User: The target is a MoaF-like domain-containing protein from Bacteroidales, possibly just one domain of it: MKYRNKVINRFSFLSVALLILASCTNKTETEKAEQVNSPASKNYSLEGTSISVTYPEMQAEIVYTSDSTLHWKTTLENNNVAEGDESISYKQVGDSLFFVNWIEKDGVTVSQAVDFKKKTVTVFLSTHDENSNRGQRASAFFEGKLKLNN

The starting minibinder is: ESVKERRKRVRKLYREVISSKGISIASFLILYVLSKKLGKYEEDDDLDDDDEEELEKLLDQMERFLERLQQ

Modelled complex:
């Protein structure tokens, strides 16, 4: 036994690239037929999309200006108009469903389920509330109706 | 400061903030929720202790949020 009491750990990444050659008997012709049935019928992409969202007492226009940004424009019932930009993170979590998230400068956390099939935007908001016994946070849900522009 | 005086002051602050440019969709939706909850108490000045406590919490929440929007 060596007097150093060190355990030398080998740290390595094992990457097992096992390719299943189950299709080596080839079904190339069949794959072309199935491809015709699949992606051409419906394919949603968030980046570059423009939507209108109707909330109680507010109309919002949103353009997803990049893979990490959006531009919004609101029209209130009193004809006040505002607009701005947000840095966002999102994942596509279904064929027509995106989970969009951001944190505003003042700490409001926003999570949105943007559903192009149901044509809804479900919004979860969280903000600071010193009177809350849930970590000084308060939250709310909203649902807006979306319309795909263009 | 009484609850009534605080309500007037917070309402004035609310009007000042919503007339400014740059209020986000999320911030407006939070303001909408708080305003709707506060509106439950505006027509009835005869509040019991529980309702007065809830109103004070809502006013505090609204005031603190409006102050953050002004920064």
């Amino acid at each position: 036994m060596k007097y150093r009491n060190k355990v030398i750990n080998r740290f390595s990444f094992l990457s097992v690239a096992l390719l299943i050659l189950a299709s080596c008997t080839n079904k190339t012709e069949t794959e072309k037929a199935e491809q015709v049935n699949s992606p051409a019928s419906k394919n949603y992409s968030l980046e570059g999309t423009s939507i209108s969202v109707t909330y109680p007492e507010m109309q919002a226009e949103i353009v997803y200006t990049s893979d990490s940004t959006l531009h919004w424009k609101t029209t209130l019932e009193n004809n006040n108009v505002a607009e701005g930009d947000e840095s966002i993170s999102y994942k596509q979590v279904g064929d027509s469903l995106f989970f969009v998230n951001w944190i505003e400068k003042d700490g409001v956390t926003v999570s949105q389920a943007v559903d192009f099939k149901k044509k809804t935007v479900t919004v979860f908001l969280s903000t600071h509330d010193e009177n809350s016994n849930r970590g000084q946070r308060a939250s709310a849900f909203f649902e807006g109706k979306l319309k795909l522009n263009n | 400061e009484s609850v009534k005086e605080r309500r007037k002051r917070v309402r004035k602050l609310y009007r000042e903030v919503i007339s400014s440019k740059g209020i986000s969709i999320a911030s407006f939706l939070i303001l909408y929720v708080l305003s709707k909850k506060l509106g439950k108490y505006e027509e009835d000045d005869d509040l019991d202790d529980d309702d007065e406590e809830e109103l004070e919490k809502l006013l505090d929440q609204m005031e603190r949020f409006l102050e953050r929007l002004q920064q």

How does it sit?

Advisor: Binder helix 2 lies across the target's strands, setting I25, F28, L29 and I30 against a largely hydrophobic surface that includes target Y55, M58, W72, L125 and F142. Binder S24 and S27 hydrogen-bond to target E104, and helix 3 reaches the target loop at D129 to N131. All structures and effects here come from computational prediction, not measurement.

User: Binder V33 packs against target F142. Where is V33H predicted to land relative to the start?

Advisor: Above it, making this the working design. The pose shifts, and histidine touches target A140 as well as F142, probably because its ring reaches farther.

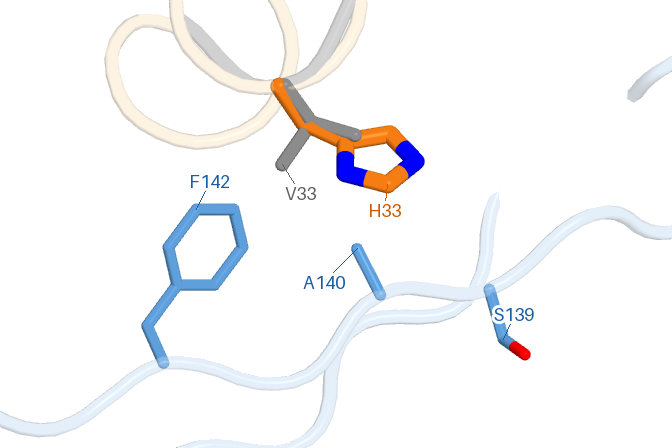
V33H near target A140 and F142, with the old binder overlaid on the new pose: old side chain gray, new orange, target residues blue. Only one of the repeated predictions is pictured each time, with dashes for its possible hydrogen bonds; some don't hold up in repeat predictions, and the text doesn't count them.

User: Binder loop residue E42 has no steady target contact. Would E42K hurt the predicted grip?

Advisor: No, it should hold steady. Lysine finds no lasting partner either, so the charge reversal seems unimportant and is dropped.

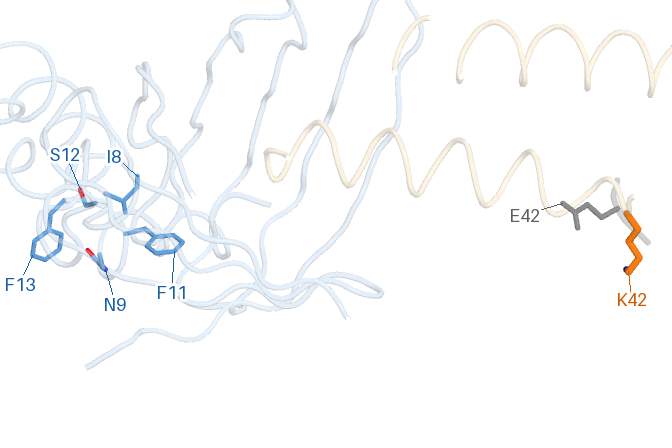
E42K near target I8, N9 and F11.

User: Binder S24 touches target W72 and hydrogen-bonds to E104, while H33 meets target A140 and F142. Where does S24Q/H33F stand in predicted binding?

Advisor: Far behind the working design, with no reliable placement on the target. Both side chains grow and could crowd the interface, but either substitution might be responsible.

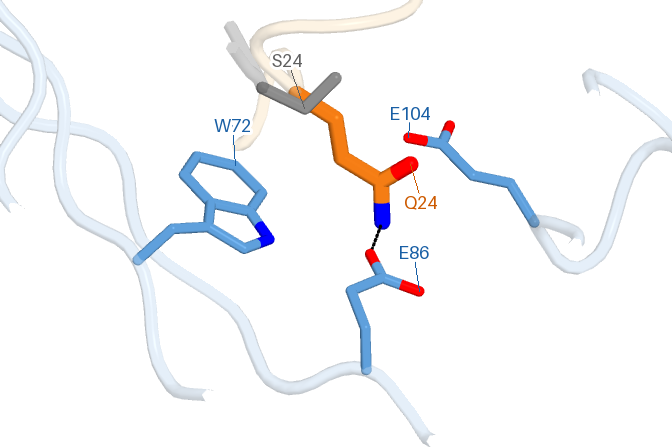
S24Q near target W72, E86 and E104.

User: Binder S27 now only grazes target E104 and D106, and M62 in helix 3 has no steady contact. Where does S27V/M62L land?

Advisor: Below the working design in the predictions. The pose moves, though both positions keep similar contacts. A branched, greasy valine may suit those acidic neighbors poorly, but its effect is not isolated.

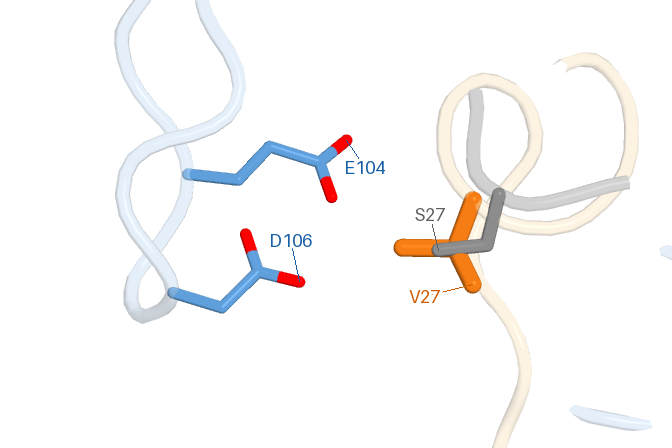
S27V beside target E104 and D106.

User: Binder F28 rests on target E57, M58 and L76, while L38 makes no lasting contact. Would F28Y/L38I weaken binding?

Advisor: No, it is expected to hold, and the working design stays. In a shifted pose, tyrosine keeps target M58 and L76 but loses E57, and I38 remains unengaged. The added hydroxyl appears tolerated.

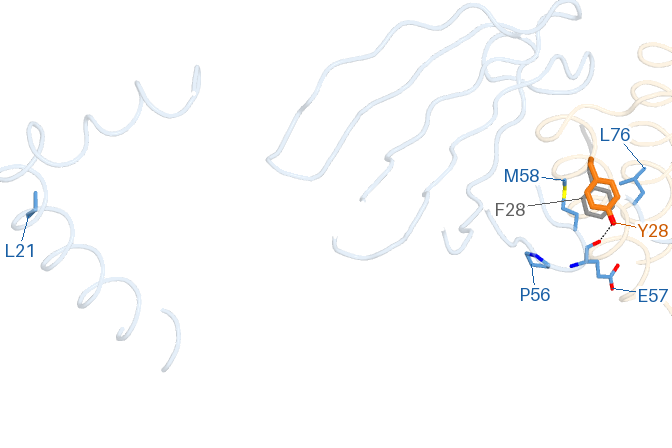
F28Y near target E57, M58 and L76.

User: Binder I23 makes a backbone hydrogen bond to target T74, and I25 touches target Y55, M58, A60, I62, W72 and T74. Where does I23V/I25P stand?

Advisor: Far ahead in predicted binding, so it becomes the working design. V23 only brushes the target, and P25 keeps target M58, A60, W72 and T74. The binder resettles, gaining hydrogen bonds from R11 to target S12 and S27 to target D106, but losing R64's salt bridge to target E130. Proline suits a helix's first turn and may steady helix 2, though the credit belongs to the pair.

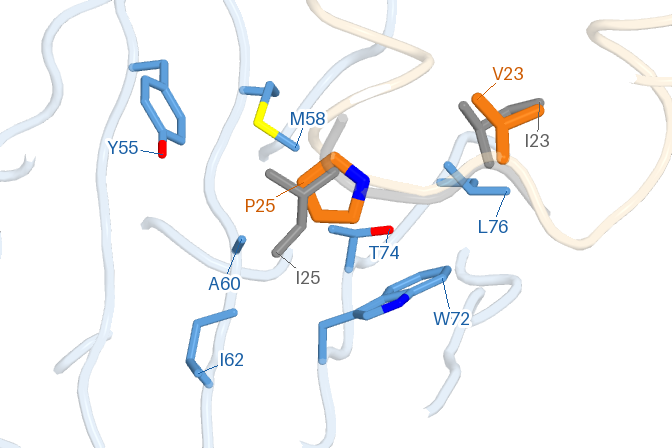
I23V and I25P near target M58, A60, W72 and T74.

User: Binder S19, in helix 1, has no stable contact. Where does S19K land?

Advisor: On par, as modelled, and it is not kept. Lysine merely skims target N80, probably too little to matter.

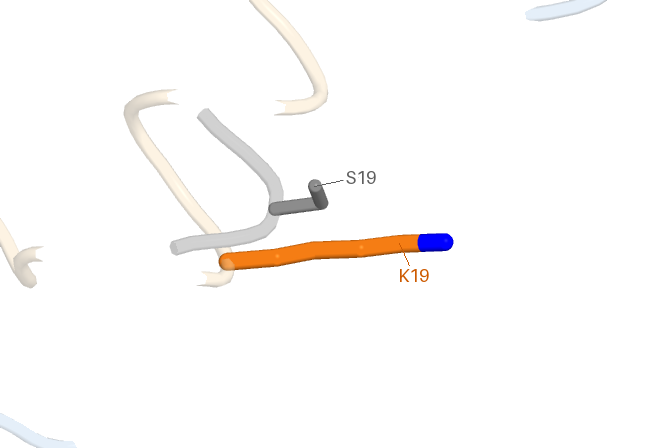
S19K, with no target residue close enough to draw.

User: Binder S35 now touches target F13 and L14, and M62 touches target F13. Would S35N/M62I loosen the grip?

Advisor: No, the prediction holds steady, and the working design stays. Both positions lose contact, and helix 1 loses its hold on target S12, F13 and V16, suggesting this stretch contributes little.

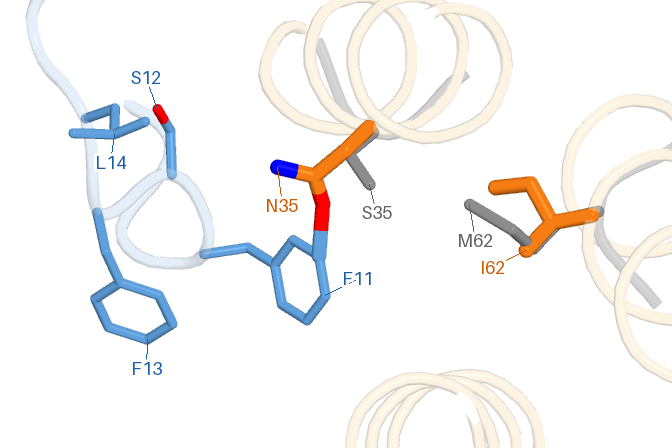
S35N and M62I near target F13 and L14.

User: Binder L29 sits on target Y55, L125 and F142, while R68 in helix 3 hydrogen-bonds to target T127 and the H128 backbone. Where does L29M/R68H stand?

Advisor: Far behind in predicted binding. Methionine keeps the same partners, but the shorter histidine loses both bonds and rests on target D106. Binder R64 regains its salt bridge without rescuing the design. The lost bonds are the likelier cause, although methionine may also fit less well.

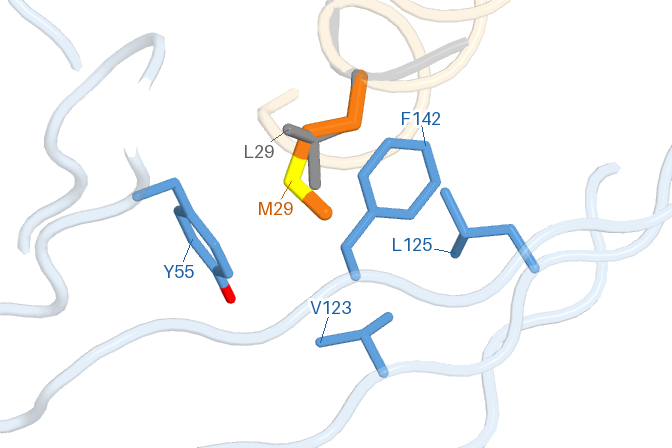
L29M among target Y55, L125 and F142.

User: Binder V23 brushes target W72, T74 and A82, and I30 packs against target V108, L125 and T127. Where does V23P/I30V land?

Advisor: On par in the predictions, so neither is kept. P23 stays marginal, and the smaller V30 retains only target V108. A new bond from binder R68 to the target D106 backbone may compensate.

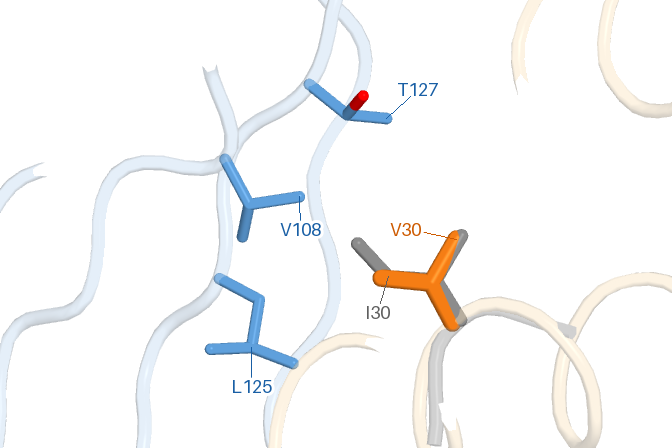
I30V near target V108, L125 and T127.

User: Binder I18, in helix 1, has no steady contact. Would I18L hurt?

Advisor: No, binding is expected to hold. Leucine also stays off the target, which likely explains the tie, and it is not adopted.

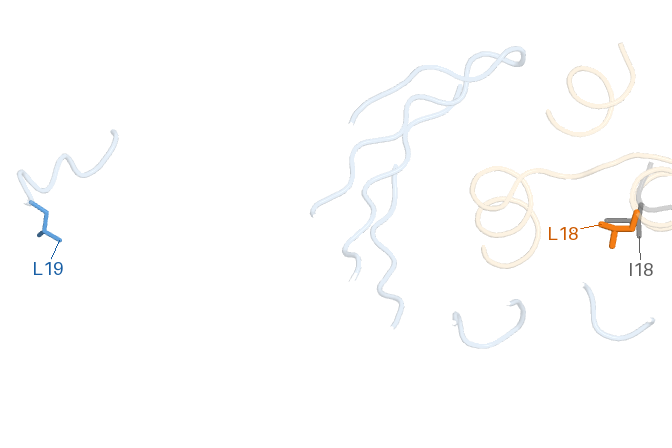
I18L near target L19.

User: Binder I30 meets target V108, L125 and T127, and L69 in helix 3 rests on target D106. Where does I30L/L69I stand?

Advisor: Ahead in predicted binding, becoming the working design. In an adjusted pose, L30 keeps those partners and adds target F142, while I69 only grazes D106. Leucine branches farther from the backbone and may fill this hydrophobic patch better, though the substitutions are not separated.

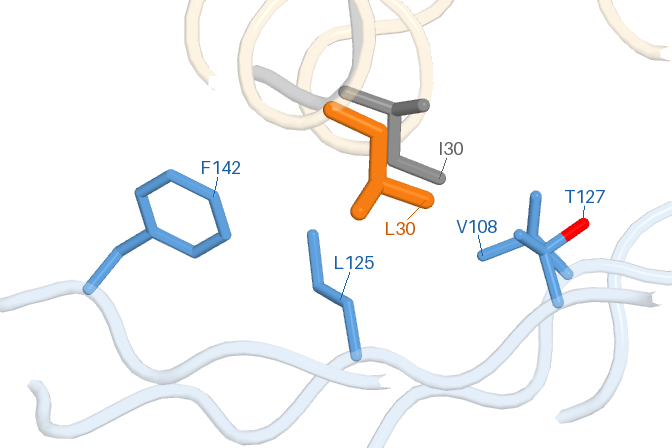
I30L among target V108, L125, T127 and F142.

User: Binder L55, in helix 3, lacks a lasting contact. Where does L55A land?

Advisor: On par, by prediction, and it is set aside. The pose shifts, but alanine makes no steady contact either, so bulk here seems unnecessary for the interface.

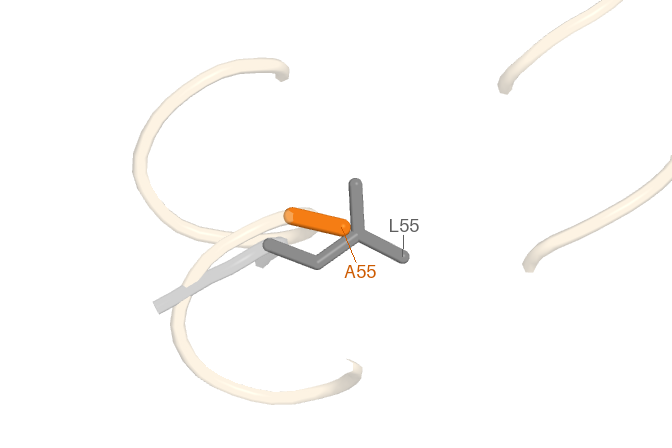
L55A, with no target residue within drawing range.

User: Binder S27 hydrogen-bonds to target D106, and K57 touches target N131. Would S27A/K57N weaken the hold?

Advisor: No, it should stay level, leaving the working design unchanged. Alanine gives up the bond, while N57 forms one with target N131 and binder R68 with the target D106 backbone. These changes may offset each other.

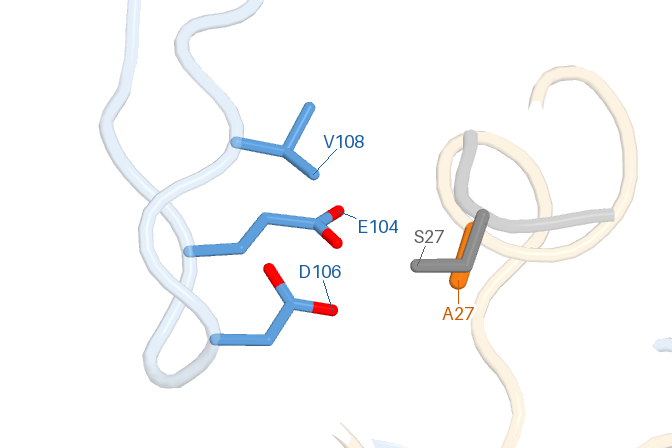
S27A near target E104, D106 and V108.

User: With binder K57 against target N131, where does K57N stand alone?

Advisor: Level in predicted binding, and not kept. N57 again bonds to target N131, and binder Q61 to target D129. Such loop bonds may merely replace bonds to water. The tie also suggests that S27A costs little.

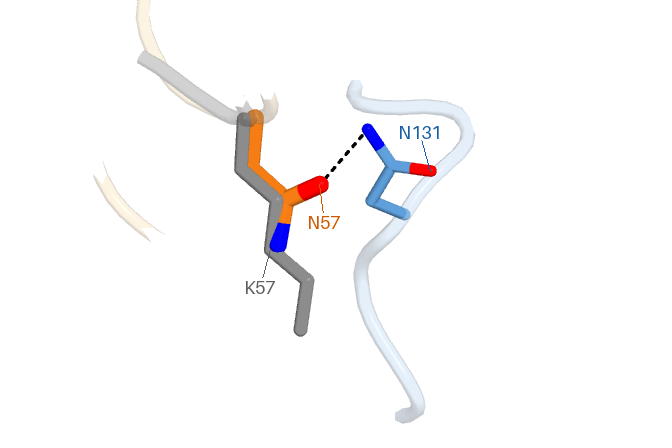
K57N beside target N131.

User: Binder L34 has no steady contact, and K57 still touches target N131. Where does L34F/K57N land?

Advisor: On par in the predictions, so the working design stays. F34 reaches target T127 and N57 repeats its bond. The ring's contact is perhaps too peripheral to help.

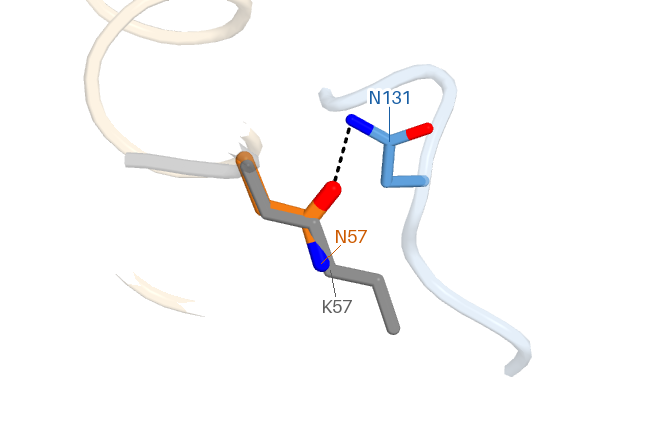
K57N and target N131 in the L34F/K57N variant.

User: Binder L29 packs against target Y55, E57, L125 and F142, while S35 grazes target F11 and F13. Would L29H/S35A hurt the grip?

Advisor: Yes, predicted binding falls sharply. H29 bonds to target E57 and touches M58 but leaves L125, and A35 meets target F13 and L14. As the pose shifts, binder H33 loses target A140 and F142. A polar ring in this hydrophobic site is the likely problem, though it is not tried alone.

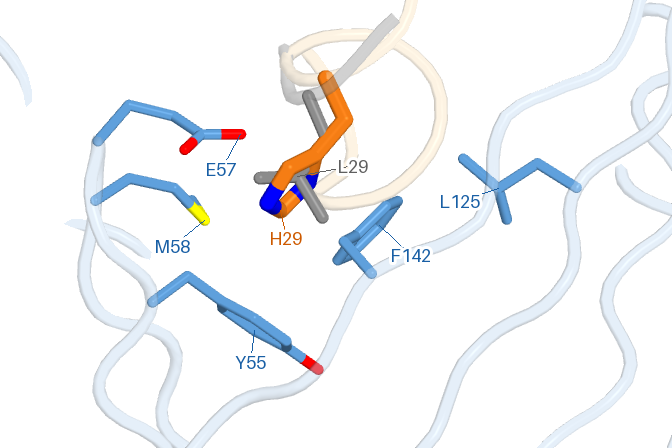
L29H among target Y55, E57, M58, L125 and F142.

User: Binder R7 in helix 1 skims target F11, and loop residue D45 has no lasting contact. Where does R7I/D45E stand?

Advisor: Level in predicted binding, and not adopted. The pose shifts, but neither new residue engages the target steadily, which probably explains the tie.

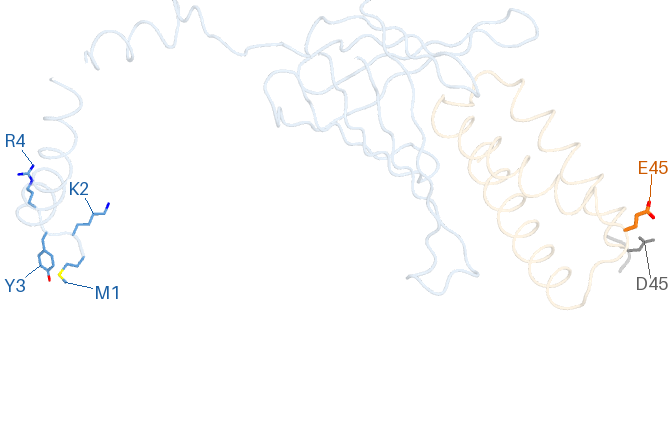
D45E near target M1, K2, Y3 and R4.

User: Which design is best overall?

Advisor: The one carrying I23V/I25P/I30L/V33H/L69I, predicted to bind far better than the start, with a confidently modelled interface: ESVKERRKRVRKLYREVISSKGVSPASFLLLYHLSKKLGKYEEDDDLDDDDEEELEKLLDQMERFLERIQQ

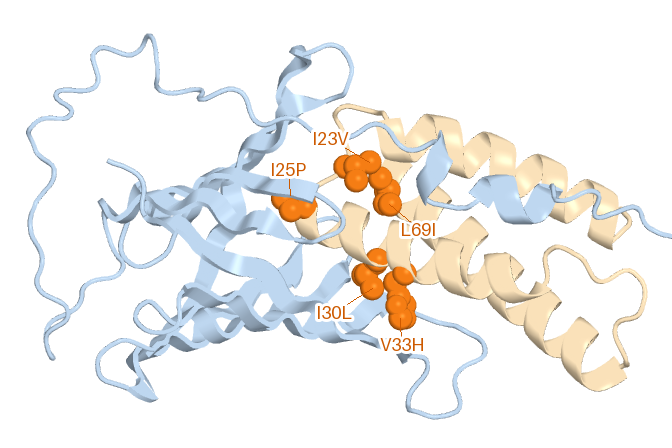
The final complex, target pale blue and binder pale orange, with side chains that differ from the start as orange spheres.

User: What does this target want from a binder?

Advisor: The predictions favor a helix presenting nonpolar side chains to the target's strands: proline at binder 25 against target M58, A60 and W72, an aromatic at 28 over target M58, and leucines at 29 and 30 around target L125 and F142. Histidine at 33 extends the contact to target A140. Beside this patch, they favor a small serine at binder 24 bonding to target E104, serine or alanine at 27, and arginine at 68 reaching target T127 and H128.

They argue against enlarging binder 24 and 33 together, valine at 27, histidine at 29 and shortening 68, although each warning rests on a paired substitution. Changes in helix 1 and extra hydrogen bonds to the target's D129 to N131 loop bring no clear predicted gain.